# Shaping a minibinder against H/ACA ribonucleoprotein complex subunit 2

Our target is H/ACA ribonucleoprotein complex subunit 2.

Target sequence: MSSSESESEAPKKLFLSPIAKPLADPKLTLKLLKLVKKASKDKKISRGVKEVVKQVKKTKDSSRNKNRICIIAGDVSPIDVISHIPVLLEESGIKYIYVPSKESLGTASSTKRPTSIALVDLDNDSEHKKLLSQCLEKIPAVSI

Starting binder: GPSFEEQLRALFEAYPHYFRRQGLRTLDELLAAVANPENREFYQRYFRRMYRAYAARKRREQQ

Co-folded model of the target and the binder:
């Protein structure tokens, strides 16, 4: 009887897509959202599928991608609205990672709406490049 | 057009880093994952759309 109280204290599980990988752990999520917030204040963020696709396709200089990271919400439904994004990002060489909550991503990007995807797009002289590098280092490396 | 298995093979060969990030090291692992009834409809929907995006990009590259 008293053991049922522990369930009310358990963390609430978030809905996450089976394809929301790699998923940032809680520490990295906070760092990513901090980066999004700082980039948003500098107007160096694109939010939403249409704007992100436009910015990625517009860029001809692949060296710019070292200053970029794409953050994708893992709880987007329906997921097929972003199913073309991995193709675009992999072919463009842009690093990406998932965070658990589109609500948190929206808040960090200075919007009242949930945000499915955000592209951080810093200038070469941005004061936030060290924070970006710290985030990029934490994206799991894979080898073939 | 190509069967769903042929679509998955094309994606797996084109984007090996993506599938490694998904925890899928081989095509057989991918085929097993999409066959799992718990997620089968989700994966069919997701990867068919991913394939359509891939195929459209390949057509543009040939122009």
């Amino acid at each position: 009887m008293s053991s049922s109280e522990s369930e009310s204290e358990a963390p609430k599980k978030l809905f996450l897509s089976p394809i929301a990988k790699p998923l940032a752990d809680p520490k990295l999520t906070l760092k990513l959202l901090k980066l999004v917030k700082k980039a948003s204040k500098d107007k160096k963020i694109s939010r939403g599928v249409k704007e992100v696709v436009k910015q990625v396709k517009k860029t001809k200089d692949s060296s710019r991608n070292k200053n970029r990271i794409c953050i994708i919400a893992g709880d987007v439904s329906p997921i097929d609205v972003i199913s073309h994004i991995p193709v675009l990002l992999e072919e463009s060489g842009i690093k990406y990672i998932y965070v658990p909550s589109k609500e948190s991503l929206g808040t960090a990007s200075s919007t009242k709406r949930p945000t499915s995807i955000a592209l951080v797009d810093l200038d070469n002289d941005s004061e936030h490049k060290k924070l970006l590098s710290q985030c990029l280092e934490k994206i799991p490396a894979v080898s073939i | 057009g190509p069967s769903f298995e042929e679509q998955l093979r094309a994606l797996f060969e084109a984007y090996p880093h993506y599938f490694r990030r998904q925890g899928l090291r081989t095509l057989d692992e991918l085929l097993a994952a999409v066959a799992n009834p718990e997620n089968r409809e989700f994966y069919q929907r997701y990867f068919r759309r991913m394939y359509r995006a891939y195929a459209a990009r390949k057509r543009r590259e040939q122009q």

Every structure and every effect on binding here is computed, not measured.

## The target's Pro18–Ile19 loop and Pro86–Glu90 surface

We begin with two replacements in the binder, P16F+F42K, and the pair is predicted to be harmful. Binder Pro16 originally rests on target Ile144, while Phe42 covers target Pro18, Ile19 and Ile79. A charged lysine plausibly suits that nonpolar patch poorly, but the variant has no reliable placement, and we cannot separate the two changes. The starting design remains the running best.

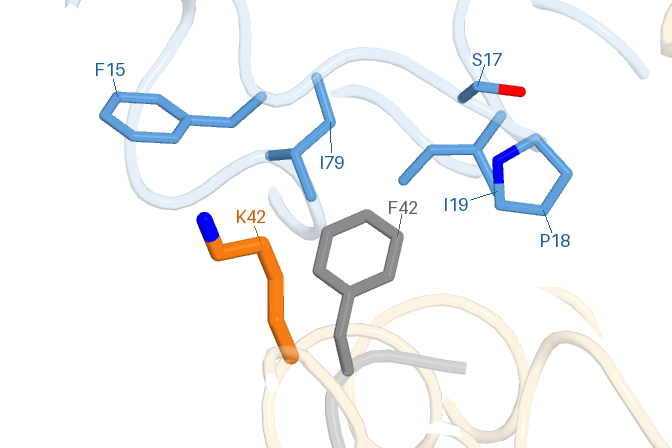
F42K beside target Pro18, Ile19 and Ile79, with the old side chain gray, the new one orange and target residues blue. The close-ups each come from a single predicted structure, whose polar contacts are dashed; the discussion ignores those that don't recur across predictions.

Next comes Y43V, which is predicted to be harmless. The binder's tyrosine reaches target Pro18 and Ile19, whereas the shorter valine reaches only Pro18. The ring seems dispensable, but an even result does not displace the running best, so Tyr43 stays.

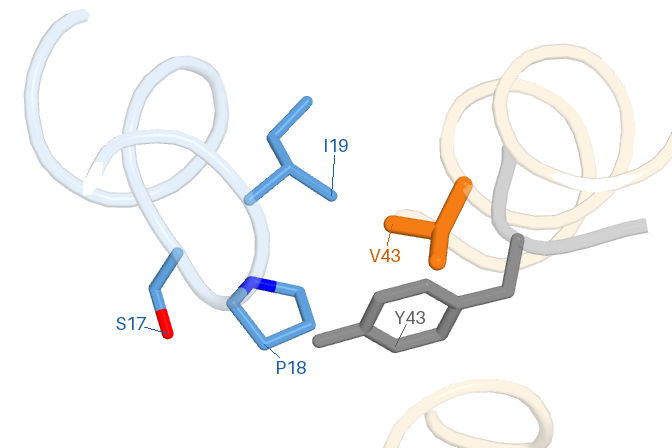
Y43V beside target Ser17, Pro18 and Ile19.

In round three, Y18R is predicted to be very harmful. Binder Tyr18, in helix 2, lies against Pro86 and Glu90 on a target helix. You might expect arginine to pair with that glutamate, yet the variant cannot be positioned with confidence. Perhaps a flexible, charged chain cannot stand in for the broad ring.

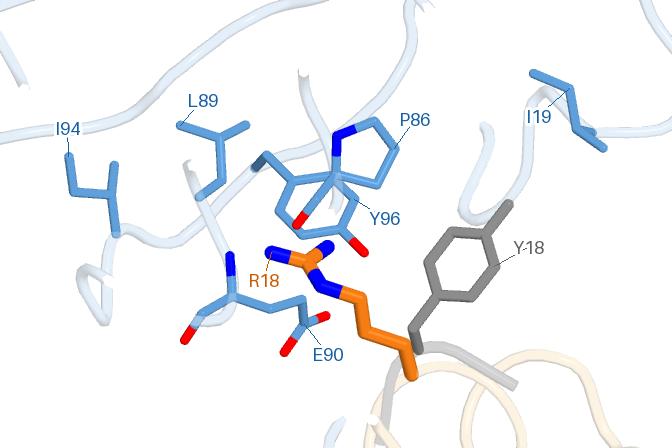
Y18R, laid onto the earlier design's pose, near target Pro86, Glu90 and Tyr96.

For R20M+M50F, the prediction is a harmless change, and neither replacement is kept. Binder position 20 still touches target Val142, and position 50 still touches target Val87. Both valines appear to accept more than one kind of hydrocarbon surface.

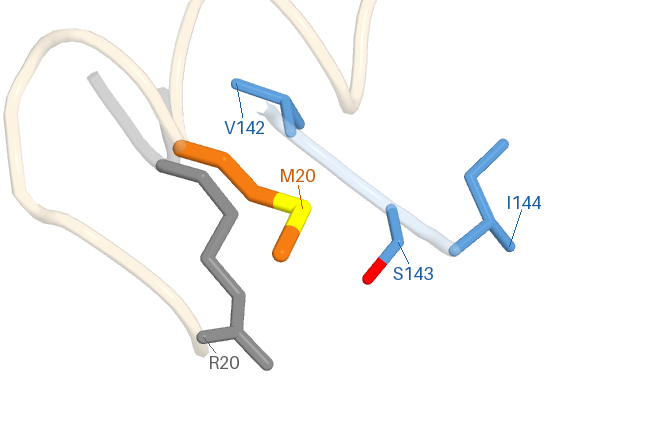
R20M next to target Val142, Ser143 and Ile144.

Now take Y18H, which is predicted to be harmful. Histidine keeps a ring where the binder's tyrosine meets target Pro86 and Glu90, but it is smaller and more polar. The binder's placement is again uncertain, so we can only infer that aromatic character alone is not enough.

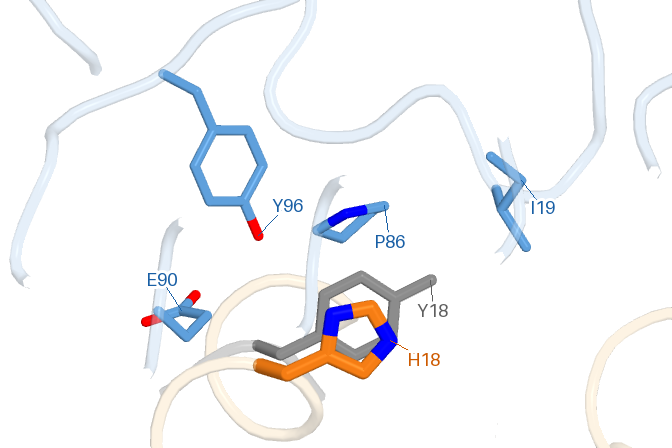
Y18H among target Ile19, Pro86, Glu90 and Tyr96.

## The target's tail and the helix around Glu90

Round six brings H17R+A53H, a pair predicted to be helpful, and it becomes the running best. Binder Arg17 keeps the contacts with target Val142 and Ile144, and His53 sets a larger side chain against target His84. Binder Met50 also reaches target Ser83. Fuller packing may be the reason, though neither replacement can claim the credit alone.

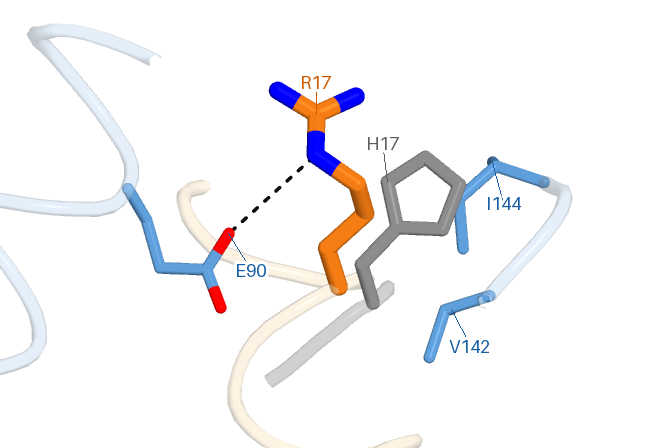
H17R near target Glu90, Val142 and Ile144.

On that background, R21M is predicted to be harmless. Binder Arg21 forms a salt bridge with target Glu90, hydrogen-bonds to the backbone of Pro140, and touches Pro22, Tyr96 and Val142. Methionine retains only Pro22 and Val142, so those polar links may contribute less than their appearance suggests. The running best keeps its arginine.

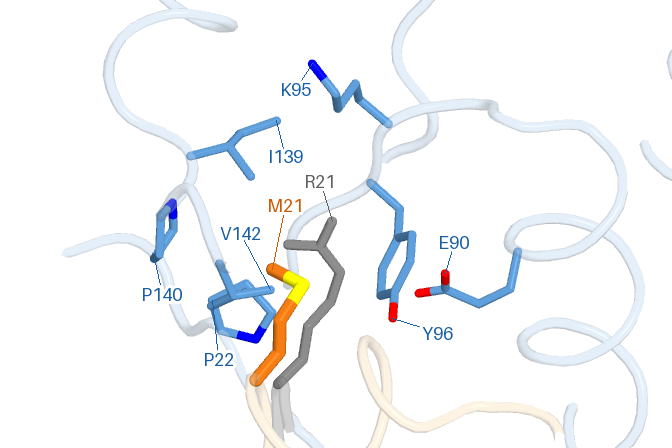
R21M among target Pro22, Glu90, Tyr96, Pro140 and Val142.

Moving to the binder's helix 4, we have R57K, which is predicted to be helpful and is carried forward. Lysine preserves the salt bridge with target Glu91 but gives up arginine's packing there. Elsewhere, binder Tyr18 gains target Val87, while binder Tyr15 loses its hydrogen bond to Glu91. These mixed shifts do not clearly explain the gain.

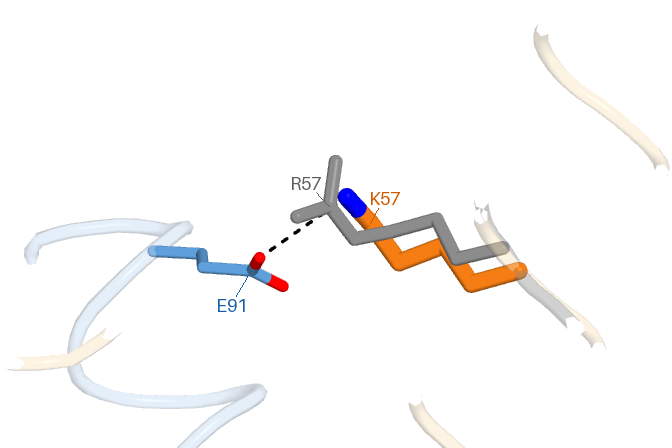
R57K opposite target Glu91.

What about Y18Q? It is predicted to be very harmful. Binder Tyr18 now sits on target Pro86 and Val87, and with glutamine there is no dependable arrangement of the complex. Glutamine, histidine and arginine can all make hydrogen bonds, so the missing ingredient is probably tyrosine's large, mostly nonpolar face.

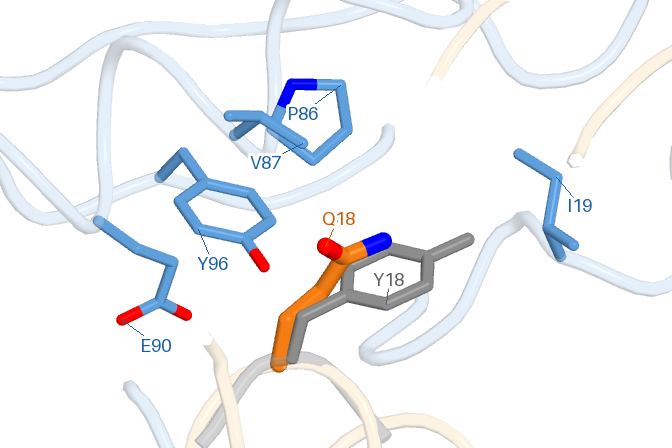
Y18Q near target Pro86, Val87, Glu90 and Tyr96.

## Around target Asp80, Ser83 and Ile19

Round ten is R49S, and the prediction is that it is helpful. The binder's arginine touches target Asp80 and Val81 and forms a salt bridge with Asp80. Serine stays against Asp80 and hydrogen-bonds to its backbone and to target Ser83. A short polar group seems to fit this spot better than a long charged one. Ser49 joins the running best.

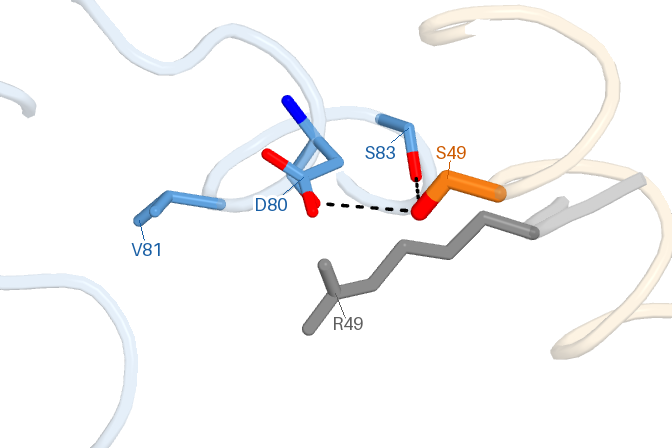
R49S beside target Asp80, Val81 and Ser83.

Then we have D28E+F47Y, together predicted to be helpful, and both are kept. Binder position 28, in helix 3, makes no lasting contact with the target before or after. Position 47 goes from no consistent contact to just grazing target Ile19. So small a change in contacts leaves the benefit unexplained.

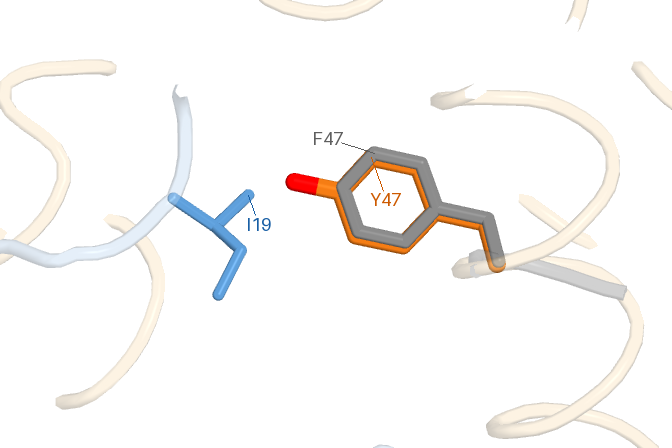
F47Y near target Ile19.

The pair Q22H+Y47F is predicted to be very harmful, so we leave it behind. Binder Gln22 hydrogen-bonds to the backbone of target Ile19. Histidine remains against target Ile19 and Lys21 but loses that bond, perhaps because a rigid ring cannot match the amide's reach. Y47F also undoes half of the previous round and its light touch on Ile19, so the blame may be shared.

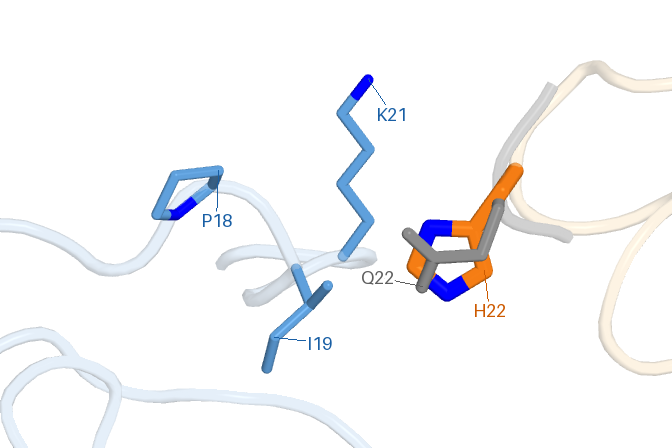
Q22H beside target Pro18, Ile19 and Lys21.

## The binder's helices 2 and 4 and the loop at position 15

With P16W+R21N, the predicted effect is very harmful. Tryptophan loses the proline's contact with target Ile144. Asparagine still touches target Val142, but trades the Glu90 salt bridge for a hydrogen bond and lets go of Pro22, Tyr96 and Pro140. Since methionine is tolerated at binder position 21, length may matter more there than charge, although the damage could equally come from position 16.

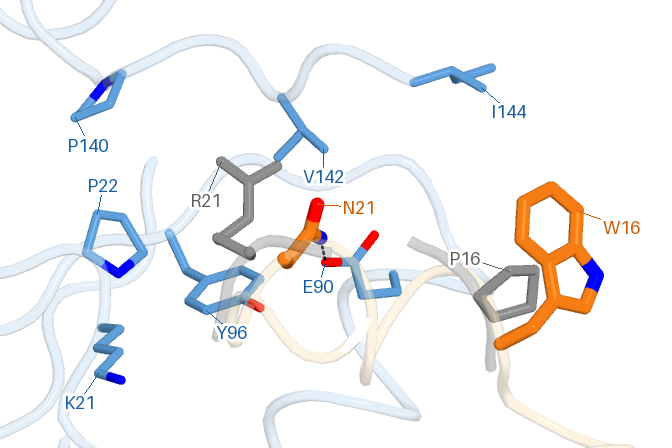
P16W+R21N with target Pro22, Glu90, Tyr96, Pro140, Val142 and Ile144.

Round fourteen, S49A, is predicted to be harmful. Alanine still touches target Asp80, but without a hydroxyl it loses the hydrogen bond to target Ser83. This suggests that the binder's serine offers more than small size, and it stays.

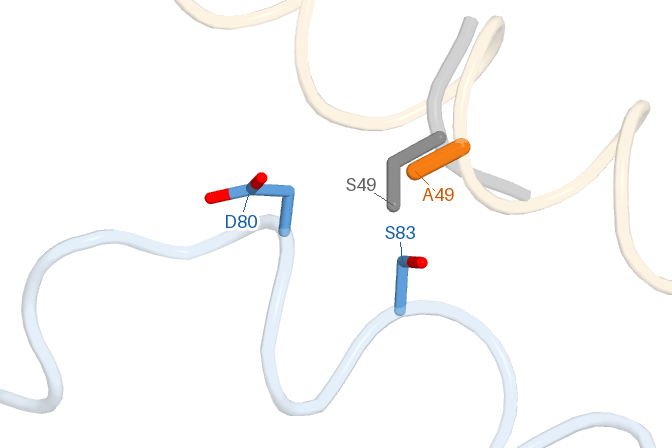
S49A next to target Asp80 and Ser83.

One helical turn away, R45I is predicted to be harmless. Isoleucine keeps the binder's packing against target Asp80 and drops the salt bridge, which suggests that this charge pair is optional. With nothing gained, we retain Arg45.

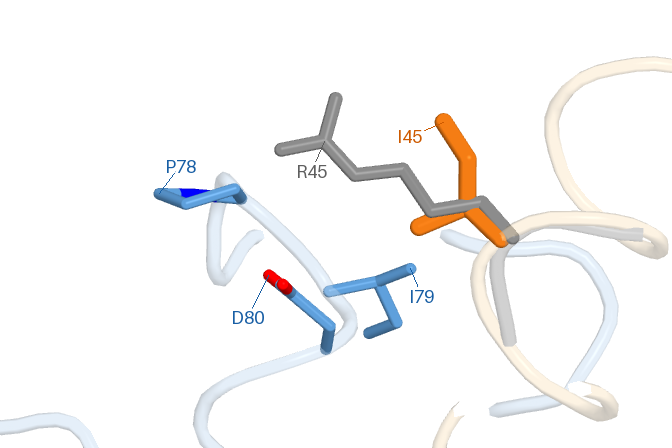
R45I beside target Pro78, Ile79 and Asp80.

In the binder's loop, Y15W comes out as harmless in the prediction. Either ring covers target Val87 and Glu91, and tryptophan adds a hydrogen bond to Glu91. Losses elsewhere, such as binder Pro16 leaving target Ile144, may offset that bond. The running best is unchanged.

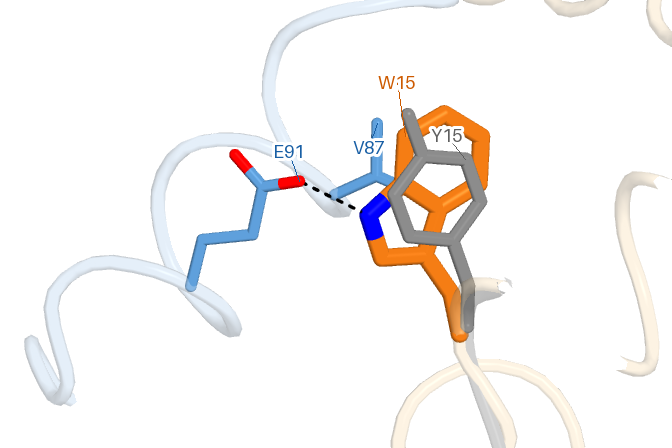
Y15W against target Val87 and Glu91.

Now consider R45V+S49L, a combination predicted to be very harmful. Binder Val45 loses target Asp80 and only brushes Ile79. Leu49 lies against target Asp80 and Ser83, but its side chain cannot hydrogen-bond. That fits the alanine result, with bulk as a possible added cost, though valine may contribute too. Neither is kept.

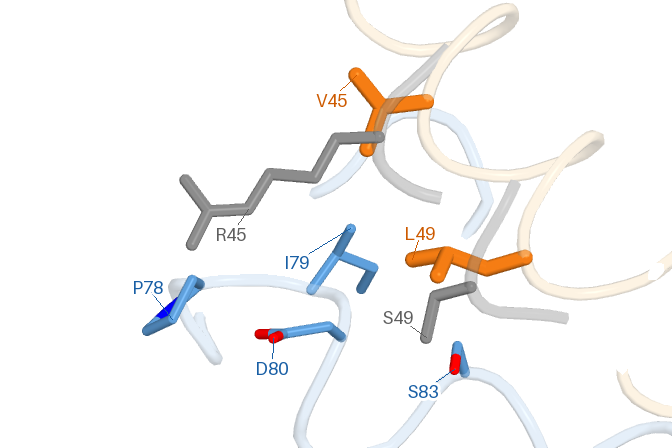
R45V+S49L near target Pro78, Ile79, Asp80 and Ser83.

Back in helix 2, R17V is predicted to be harmless. In the running best, binder Arg17 forms a salt bridge with target Glu90, hydrogen-bonds to the backbone of Val142 and touches Ile144. Valine keeps only the Ile144 contact, which apparently suffices. It offers no advantage, so arginine remains.

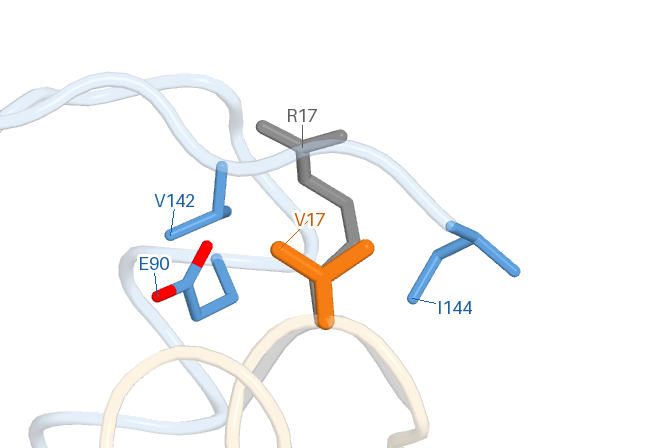
R17V near target Glu90, Val142 and Ile144.

## What this target wants from a binder

The best design overall comes from round eleven and carries H17R+D28E+F47Y+R49S+A53H+R57K. It is predicted to bind far better than the start, and its interface is modelled with confidence.

Final binder: GPSFEEQLRALFEAYPRYFRRQGLRTLEELLAAVANPENREFYQRYYRSMYRHYAAKKRREQQ

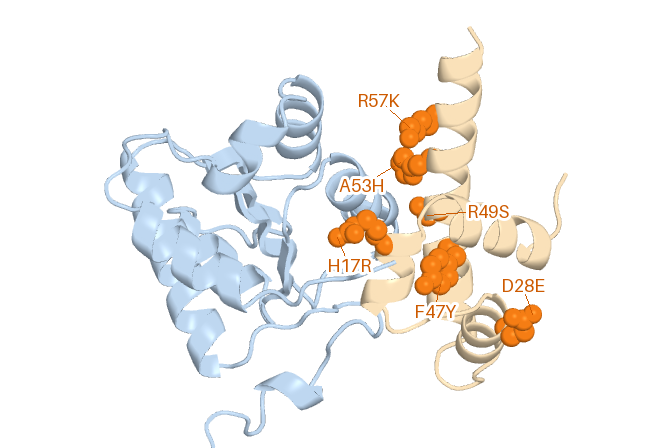
The whole final complex, with the target pale blue, the binder pale orange and the side chains that differ from the start as orange spheres.

So what do the predictions favor? The clearest lessons come from single replacements. Keep tyrosine at binder position 18, against target Pro86 and Val87, and avoid arginine, glutamine or histidine there. Give position 49 a small hydroxyl-bearing side chain, serine, to meet target Ser83. At position 57, prefer lysine to arginine opposite target Glu91.

The paired replacements give softer advice. They favor keeping binder Phe42 on the nonpolar patch around target Ile19, Gln22 bonded to that residue's backbone, and Pro16 by target Ile144. They also favor binder Arg17 with His53, and Glu28 with Tyr47. Be wary of large aromatics at 16, a short side chain at 21, histidine at 22, lysine at 42 and leucine at 49, since each belongs to a pair predicted to be harmful.

There is more freedom at binder positions 15, 20, 43 and 50. And at 17, 21 and 45, a suitable nonpolar side chain can replace arginine, one site at a time, with little predicted cost. On this target, a salt bridge in a model is not enough to show that a position needs a charge.